# Substitutions in a nanobody modelled against a Pseudoclavibacter cation transporter

The target is a cation transporter from an unclassified Pseudoclavibacter, and the sequence used may be only one domain of it. The binding site spans a strand, the neighbouring helical surface and nearby loops, including the N-terminal segment.

Target sequence: MPMTSANTAPSRLRLILHVPDGLPEAAEVQRLRSAVDSLPGVSAAQVRTGHMQLDGTPVVTVDYSSVGPATPVDSLTGILAAIRSILDDRVESISVDQDPAK

Starting nanobody (VHH) sequence: QVQLQESGGGLVQAGGSLRLSCAASERTRSIWIMGWFRQAPGREREFLAQINWRDGSTYYAESVKDRTTISRDNAKNTVYLEMNNLNADDTGIYFCAASKINILLTTRLVDYWGQGTQVTVSS

Modelled complex:
Amino acid sequence: MPMTSANTAPSRLRLILHVPDGLPEAAEVQRLRSAVDSLPGVSAAQVRTGHMQLDGTPVVTVDYSSVGPATPVDSLTGILAAIRSILDDRVESISVDQDPAK
Amino acid sequence: QVQLQESGGGLVQAGGSLRLSCAASERTRSIWIMGWFRQAPGREREFLAQINWRDGSTYYAESVKDRTTISRDNAKNTVYLEMNNLNADDTGIYFCAASKINILLTTRLVDYWGQGTQVTVSS
């Protein structure tokens, strides 16, 4: 089901960035977290590395919440721009989870 | 890189139907969403429909949902758009689109565009 602003609005999104060629460096992770956390409407940004359980694919997760009247979907274009700026073409695909468990 | 090729455009009589195809150069782990936009002369690209490449779920623009169907053929790496009861306002260039993110498409979220195929509706 595609995510839309017409659905029940999530309070938090998790972007799961598939990076099959390997995990980014710690400095890149920190730059990504700082860039995301600096975006208007974004709060509580967390950027972590890991691997998918099913196939072991290396991943970076970007979790964030919205502030004020904005929803997390409203900030998505800015988040994606930050991801492209720092990770460039290393991201194969992105899956999106609404209201992920901590 | 994924390449998208539309086919099936051309001249259609008002009240008729269109059936477009979009072949992807490969079925790729990178693609979540395939969809269709159109562009009338002098206007911005308008979202029509999308299908989740992996689970088959669909979503339609409200303005066309009652006469539009998007579908896929996994064996051919192809997505289809059918639209019935055409009128002059349906004239335009129809574009196949693909995204690496499983979310509702906007033009800013499209990762790969096809070349477009012209559909002209005559009275």
């Amino acid at each position: 089901m595609p995510m839309t602003s017409a659905n029940t609005a999530p309070s938090r999104l998790r972007l799961i960035l598939h990076v099959p060629d390997g995990l980014p460096e710690a400095a890149e992770v920190q730059r990504l977290r700082s860039a995301v956390d600096s975006l208007p409407g974004v709060s509580a940004a967390q950027v972590r590395t890991g691997h998918m359980q099913l196939d072991g694919t290396p991943v970076v997760t970007v979790d964030y919440s919205s502030v004020g009247p904005a929803t997390p979907v409203d900030s998505l274009t800015g988040i994606l721009a930050a991801i492209r700026s720092i990770l460039d073409d290393r991201v194969e695909s992105i899956s999106v989870d609404q209201d992920p468990a901590k | 890189q994924v390449q998208l090729q539309e086919s099936g455009g051309g001249l259609v009589q008002a009240g008729g139907s269109l059936r477009l195809s979009c072949a992807a150069s490969e079925r790729t782990r990178s693609i979540w969403i395939m969809g269709w936009f159109r562009q009338a002369p002098g206007r911005e690209r308008e979202f029509l429909a999308q299908i989740n490449w992996r689970d088959g779920s669909t979503y339609y623009a409200e303005s066309v949902k009652d006469r539009t169907t998007i579908s896929r053929d996994n064996a051919k790496n192809t997505v289809y758009l059918e639209m019935n009861n055409l009128n002059a306002d349906d004239t335009g260039i129809y574009f196949c689109a693909a995204s690496k993110i499983n979310i509702l498409l906007t033009t800013r979220l499209v990762d790969y565009w096809g070349q477009g195929t012209q559909v002209t509706v005559s009275s």

Residues are numbered sequentially along each chain, not by an antibody scheme. All structures and binding outcomes here are computed, and none is measured. Each design modifies the current lead, initially the starting nanobody.

## 1. S30R, K100R and I103F

Set against the starting nanobody, this design is predicted to bind better. In CDR1, Arg30 keeps serine's contact with target Glu92 and adds hydrogen bonds to the backbone of Asp89 and Val91. In CDR3, Arg100 retains lysine's bonds to the target backbone at Val91 and Ile94, although it lies near the like-charged Arg84. Whereas Ile103 rests on target Met3, Phe103 lies against hydrophobic Val73, Leu76 and Val96. Binder Leu104 loses its hold on target Met3 and Thr4. The individual contributions cannot be separated here, and all three substitutions carry forward.

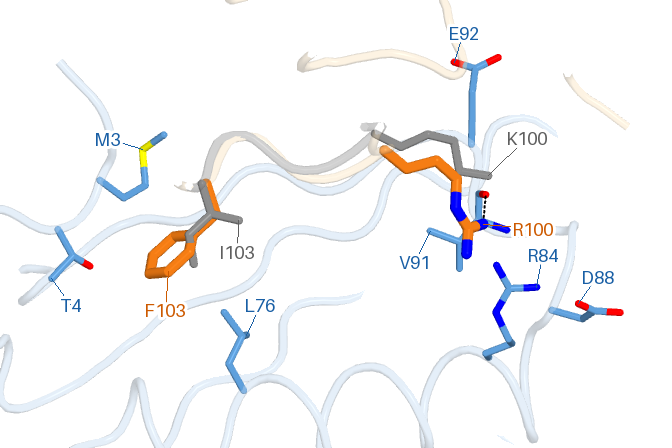
K100R and I103F near target Met3, Leu76, Arg84 and Val91, with old side chains in gray, new ones in orange and target residues in blue. The close-ups each come from a single predicted structure, whose polar contacts are dashed; the discussion ignores those that don't recur across predictions.

## 2. D111L

For D111L, the prediction is much weaker binding. Asp111 in CDR3 forms a salt bridge with target Arg84, whereas leucine finds no stable partner. Binder Arg30 also loses its bonds to the target backbone. The charge pair probably helps anchor the loop, and Asp111 stays.

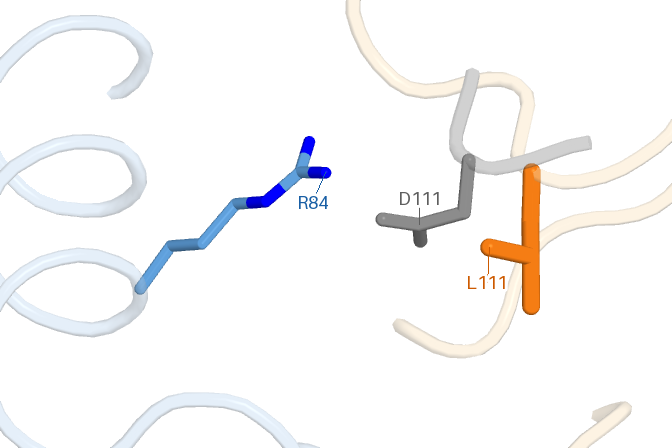
D111L beside target Arg84.

## 3. I101K

I101K is expected to weaken binding greatly. Ile101 in CDR3 nestles among target Leu76, Leu80, Ile94 and Val96. The lysine variant cannot be placed reliably, so its contacts are unknown, but burying a charge among these nonpolar side chains would plausibly be costly. The lead is unchanged.

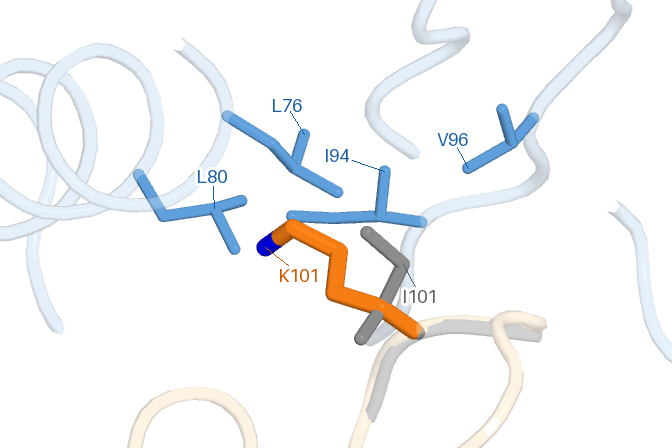
I101K, superimposed on the earlier design's pose, with target Leu76, Leu80, Ile94 and Val96.

## 4. F103E

After F103E, the binder shows a large loss in predicted affinity. Glutamate still touches target Leu76 and Val96 but loses Val73. A carboxylate is probably poorly suited to this greasy patch, which offers little to replace the water around it. Phe103 is retained.

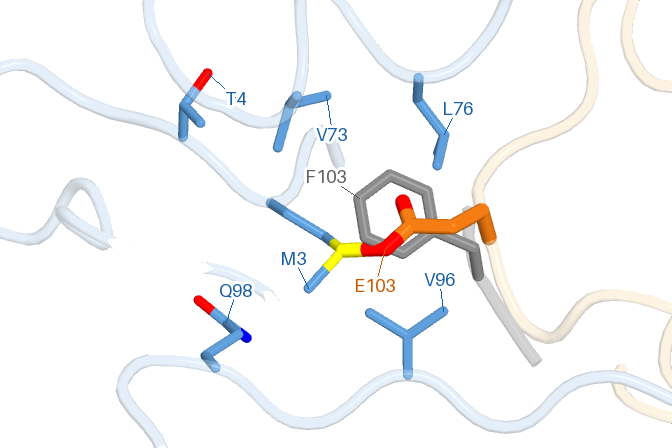
F103E near target Val73, Leu76 and Val96.

## 5. F103I

Compared with the current lead, F103I is computed to bind less well. Isoleucine meets target Leu76 but misses Val73 and Val96. Hydrophobicity alone appears insufficient, as the shorter, branched side chain covers less surface than the ring. The substitution is dropped.

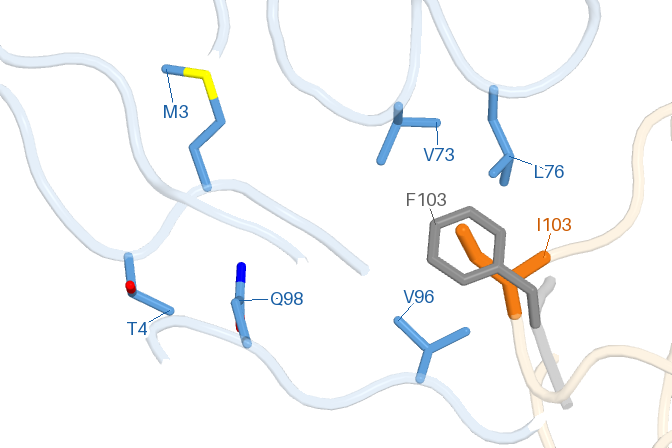
F103I with target Val73, Leu76 and Val96.

## 6. F103L

The predicted verdict on F103L is weaker binding. Leucine keeps target Leu76 and Val96 and picks up Met3, but it too misses Val73. Binder Asn102 also slips off target Ser95. The ring's reach across the patch seems to matter, and Phe103 remains.

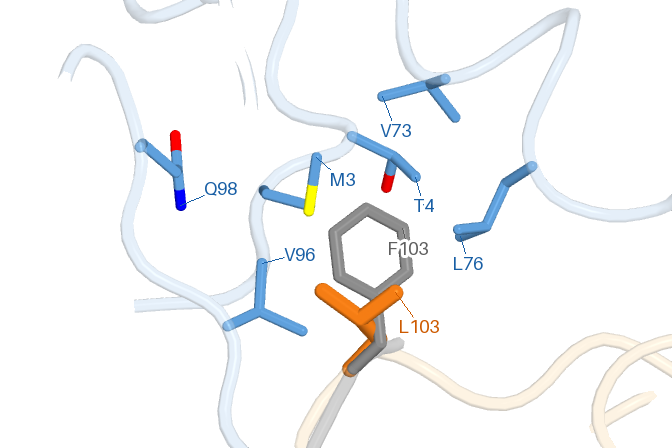
F103L near target Met3, Val73, Leu76 and Val96.

## 7. R108P

R108P is expected to strengthen binding. Like arginine, proline at this CDR3 position lies against target Thr77, but its backbone also hydrogen-bonds to Arg84. Neighbouring Leu109 gains a backbone bond to that same target residue and packs against Leu80. These gains accompany a few losses, including the bond from binder Trp32 to target Ile94. Proline may stiffen the loop in a useful shape while removing a positive charge from the vicinity of Arg84. This design becomes the current lead.

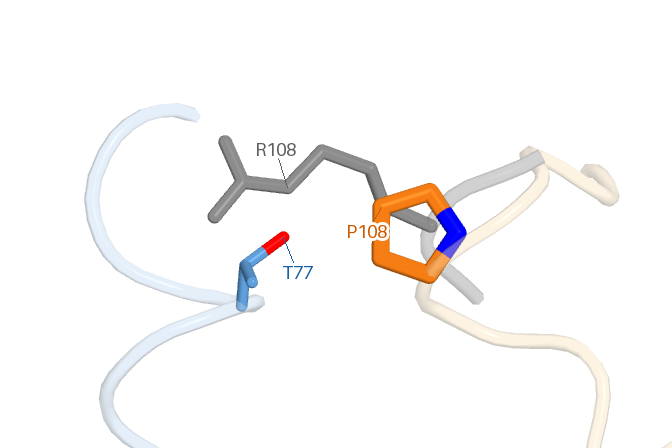
R108P beside target Thr77.

## 8. R54T, R100M and L104T

With these substitutions, modelled affinity falls far below that of the current lead. Thr54 in CDR2 loses arginine's hydrogen bond to target Ser93. Met100 keeps the main-chain pairing with target Ile94, but its side chain cannot reproduce arginine's bonds to the backbone of Asp88 and Val91. Thr104 in CDR3 exchanges contact with target Pro2 for a bond to the Met3 backbone. The lost polar contacts may explain the decline, although no single substitution can be blamed. None is kept.

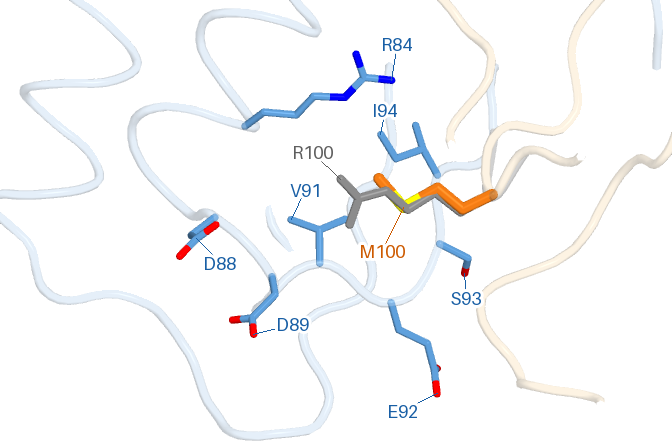
R100M near target Arg84, Asp88, Val91 and Ile94.

## 9. R100K

The R100K variant proves inferior to the current lead in predicted binding. Lysine preserves the bonds to target Val91 and Ile94 but loses Asp88 and Glu92, and binder Leu109 no longer bonds to target Arg84. Arginine's broad guanidinium group can bridge several backbone carbonyls, which apparently outweighs its closeness to Arg84. Arg100 stays.

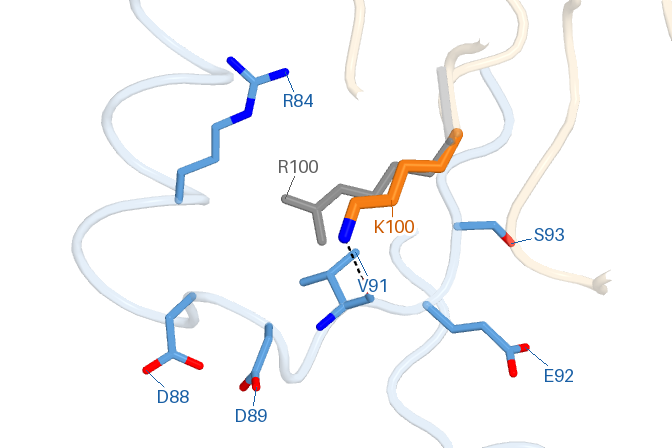
R100K with target Arg84, Asp88, Val91 and Glu92.

## 10. R100K, N102V and F103M

For this combination, the computed outcome is much poorer binding. In the lead, Arg100 and Asn102 pair through their main chains with target Ile94, while Phe103 covers Met3, Val73, Leu76 and Val96. The variant has no trustworthy binding geometry, so its contacts cannot explain the result. R100K is unfavorable alone, but the effects of the other substitutions are unresolved. The lead stands.

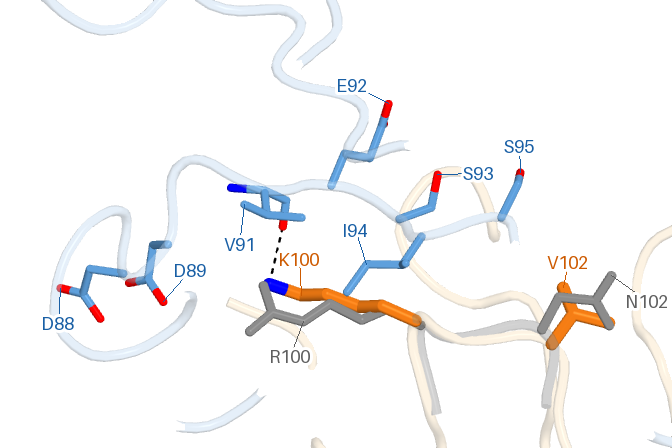
R100K and N102V near target Asp88, Val91, Ile94 and Ser95.

## 11. R30Y

R30Y is predicted to weaken binding sharply. Tyrosine still lies against target Glu92 but lacks arginine's bonds to the backbone of Asp89 and Val91. Binder Arg100 also loses target Asp88 and Glu92. This acidic stretch seems to favor a flexible, positively charged hydrogen-bond donor over an aromatic ring. Arg30 is retained.

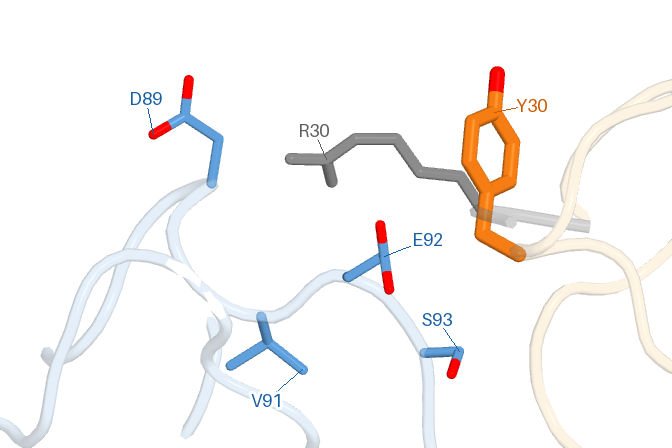
R30Y near target Asp89, Val91 and Glu92.

## 12. S99A

After S99A, the binder shows a large gain in predicted affinity. Neither serine nor alanine at this CDR3 position makes lasting contact with the target. Elsewhere, binder Val110 gains a backbone bond to target Arg84, and binder Ile101 shifts from target Leu80 to Leu76. These changes do not clearly explain so large a gain, though removing the hydroxyl may let the loop settle more favorably. This design becomes the current lead.

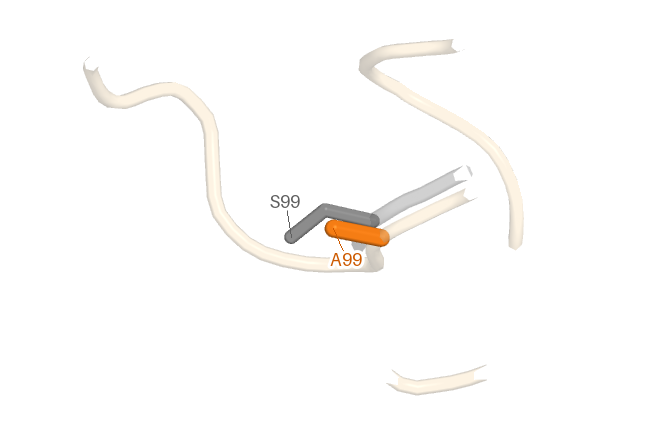
S99A, with no target residue close enough to be drawn.

## 13. R54L, F103M and V110D

Set against the current lead, this design is computed to bind far less well. Leucine cannot supply Arg54's hydrogen bond to target Ser93, and methionine lacks the ring of Phe103. Val110 in CDR3 bonds to target Arg84 through its backbone, and what aspartate would do there is unknown because no dependable complex emerges. The cause remains unassigned, and all three are discarded.

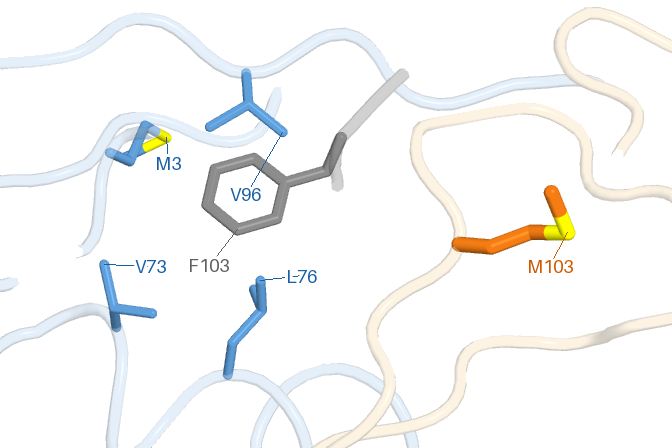
F103M, overlaid on the earlier design's pose, with target Met3, Val73, Leu76 and Val96.

## 14. Y59S

For Y59S, the prediction is essentially no difference in binding. Tyr59 in CDR2 rests against target Pro2, and serine gives up that contact. Binder Phe103 also parts from target Met3. These N-terminal contacts therefore appear to contribute little. The lead keeps Tyr59.

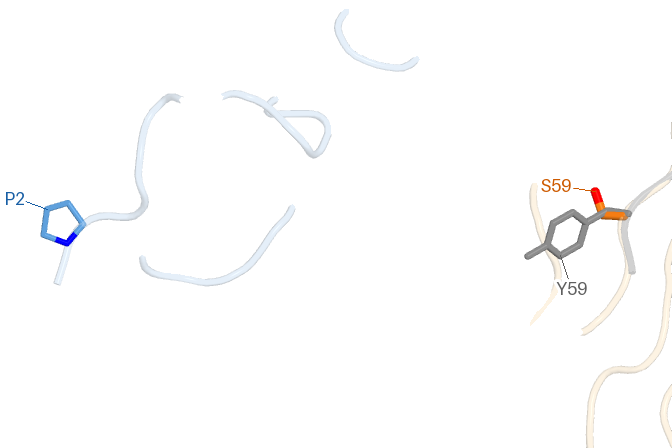
Y59S beside target Pro2.

## 15. F103E

On the current lead, F103E is expected to weaken binding greatly. Glutamate keeps target Leu76 but loses Met3, Val73 and Val96, while binder Ile101 also leaves Leu76. As in design 4, a charge appears incompatible with this nonpolar surface, and it is not adopted.

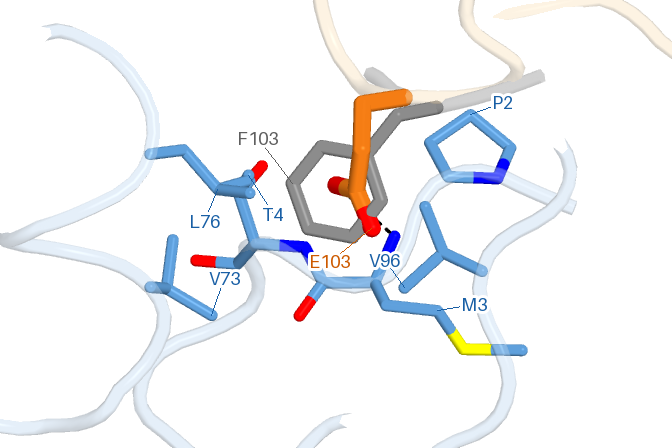
F103E near target Met3, Val73, Leu76 and Val96.

## 16. W32Y, I101S and F103I

These substitutions bring a large loss in modelled affinity. In CDR1, Trp32 spans target His18, Ser93, Ile94 and Ser95, whereas the smaller tyrosine covers only Ile94 and Ser95. Ser101 retains only target Ile94, and Ile103 only Val96. Binder Asn102 gains contacts with target Ser95 and Val96, but Val110 loses its bond to target Arg84. Reduced nonpolar coverage is a plausible collective cause, and the lead is unchanged.

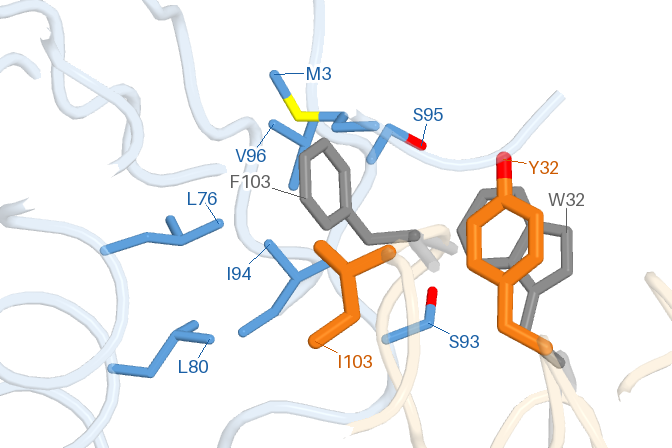
W32Y and F103I near target Leu76, Ser93, Ile94, Ser95 and Val96.

## 17. F103A, L104A and L109A

Compared with the current lead, this design is far inferior in predicted binding. Ala103 abandons the hydrophobic patch and touches target Thr4. Ala109 keeps its backbone bond to target Arg84 but loses Leu80. Where Leu104 merely grazes target Pro2, alanine packs against it and bonds to Thr4 through its backbone. These N-terminal gains apparently cannot offset the lost packing, and none of the substitutions is kept.

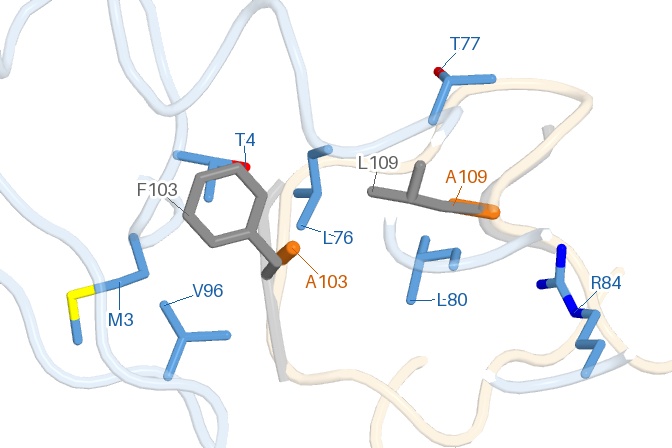
F103A and L109A with target Thr4, Leu76, Leu80, Arg84 and Val96.

## 18. F103I

On the current lead, the predicted verdict on F103I is weaker binding. Isoleucine only brushes target Val73 and Leu76 and loses Met3 and Val96. Binder Trp32 and Ile101 also lose target His18 and Leu76, respectively. As in design 5, the smaller side chain seems to underfill the patch, and Phe103 stays.

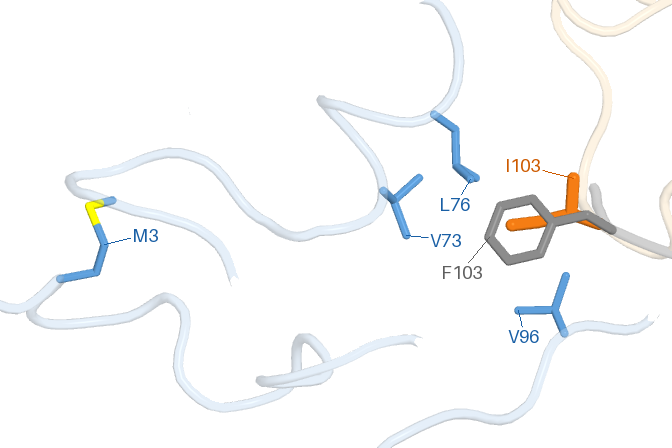
F103I with target Met3, Val73, Leu76 and Val96.

## The final design and what the target favors

Design 12 is the best overall, carrying S30R, S99A, K100R, I103F and R108P. It is predicted to bind far better than the starting nanobody, with a confidently modelled interface.

Final sequence: QVQLQESGGGLVQAGGSLRLSCAASERTRRIWIMGWFRQAPGREREFLAQINWRDGSTYYAESVKDRTTISRDNAKNTVYLEMNNLNADDTGIYFCAAARINFLLTTPLVDYWGQGTQVTVSS

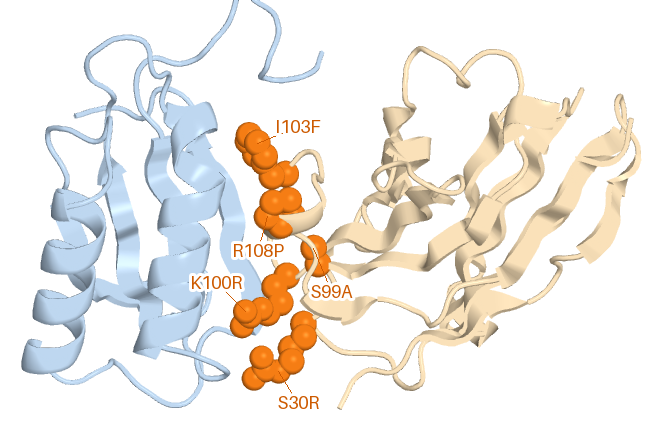
The final complex, with the target in pale blue, the binder in pale orange and side chains that differ from the start as orange spheres.

The predictions favor nonpolar coverage of target Val73, Leu76, Ile94 and Val96, supplied by isoleucine at binder position 101 and phenylalanine at 103. They favor arginines at binder positions 30 and 100, which bond to the target backbone at Asp88, Asp89 and Val91. Target Arg84 is well served by a salt bridge from binder Asp111 and backbone bonds from positions 108 to 110. Proline at 108 and alanine at 99 are preferred, possibly for their effects on loop shape.

Binder Trp32, Arg54 and Leu109 also contact the site, but they are changed only in combinations, so their individual importance is uncertain. Tyr59 appears dispensable. The predictions argue against placing charges in the hydrophobic patch, shrinking Phe103, replacing either backbone-binding arginine or giving up the salt bridge to target Arg84.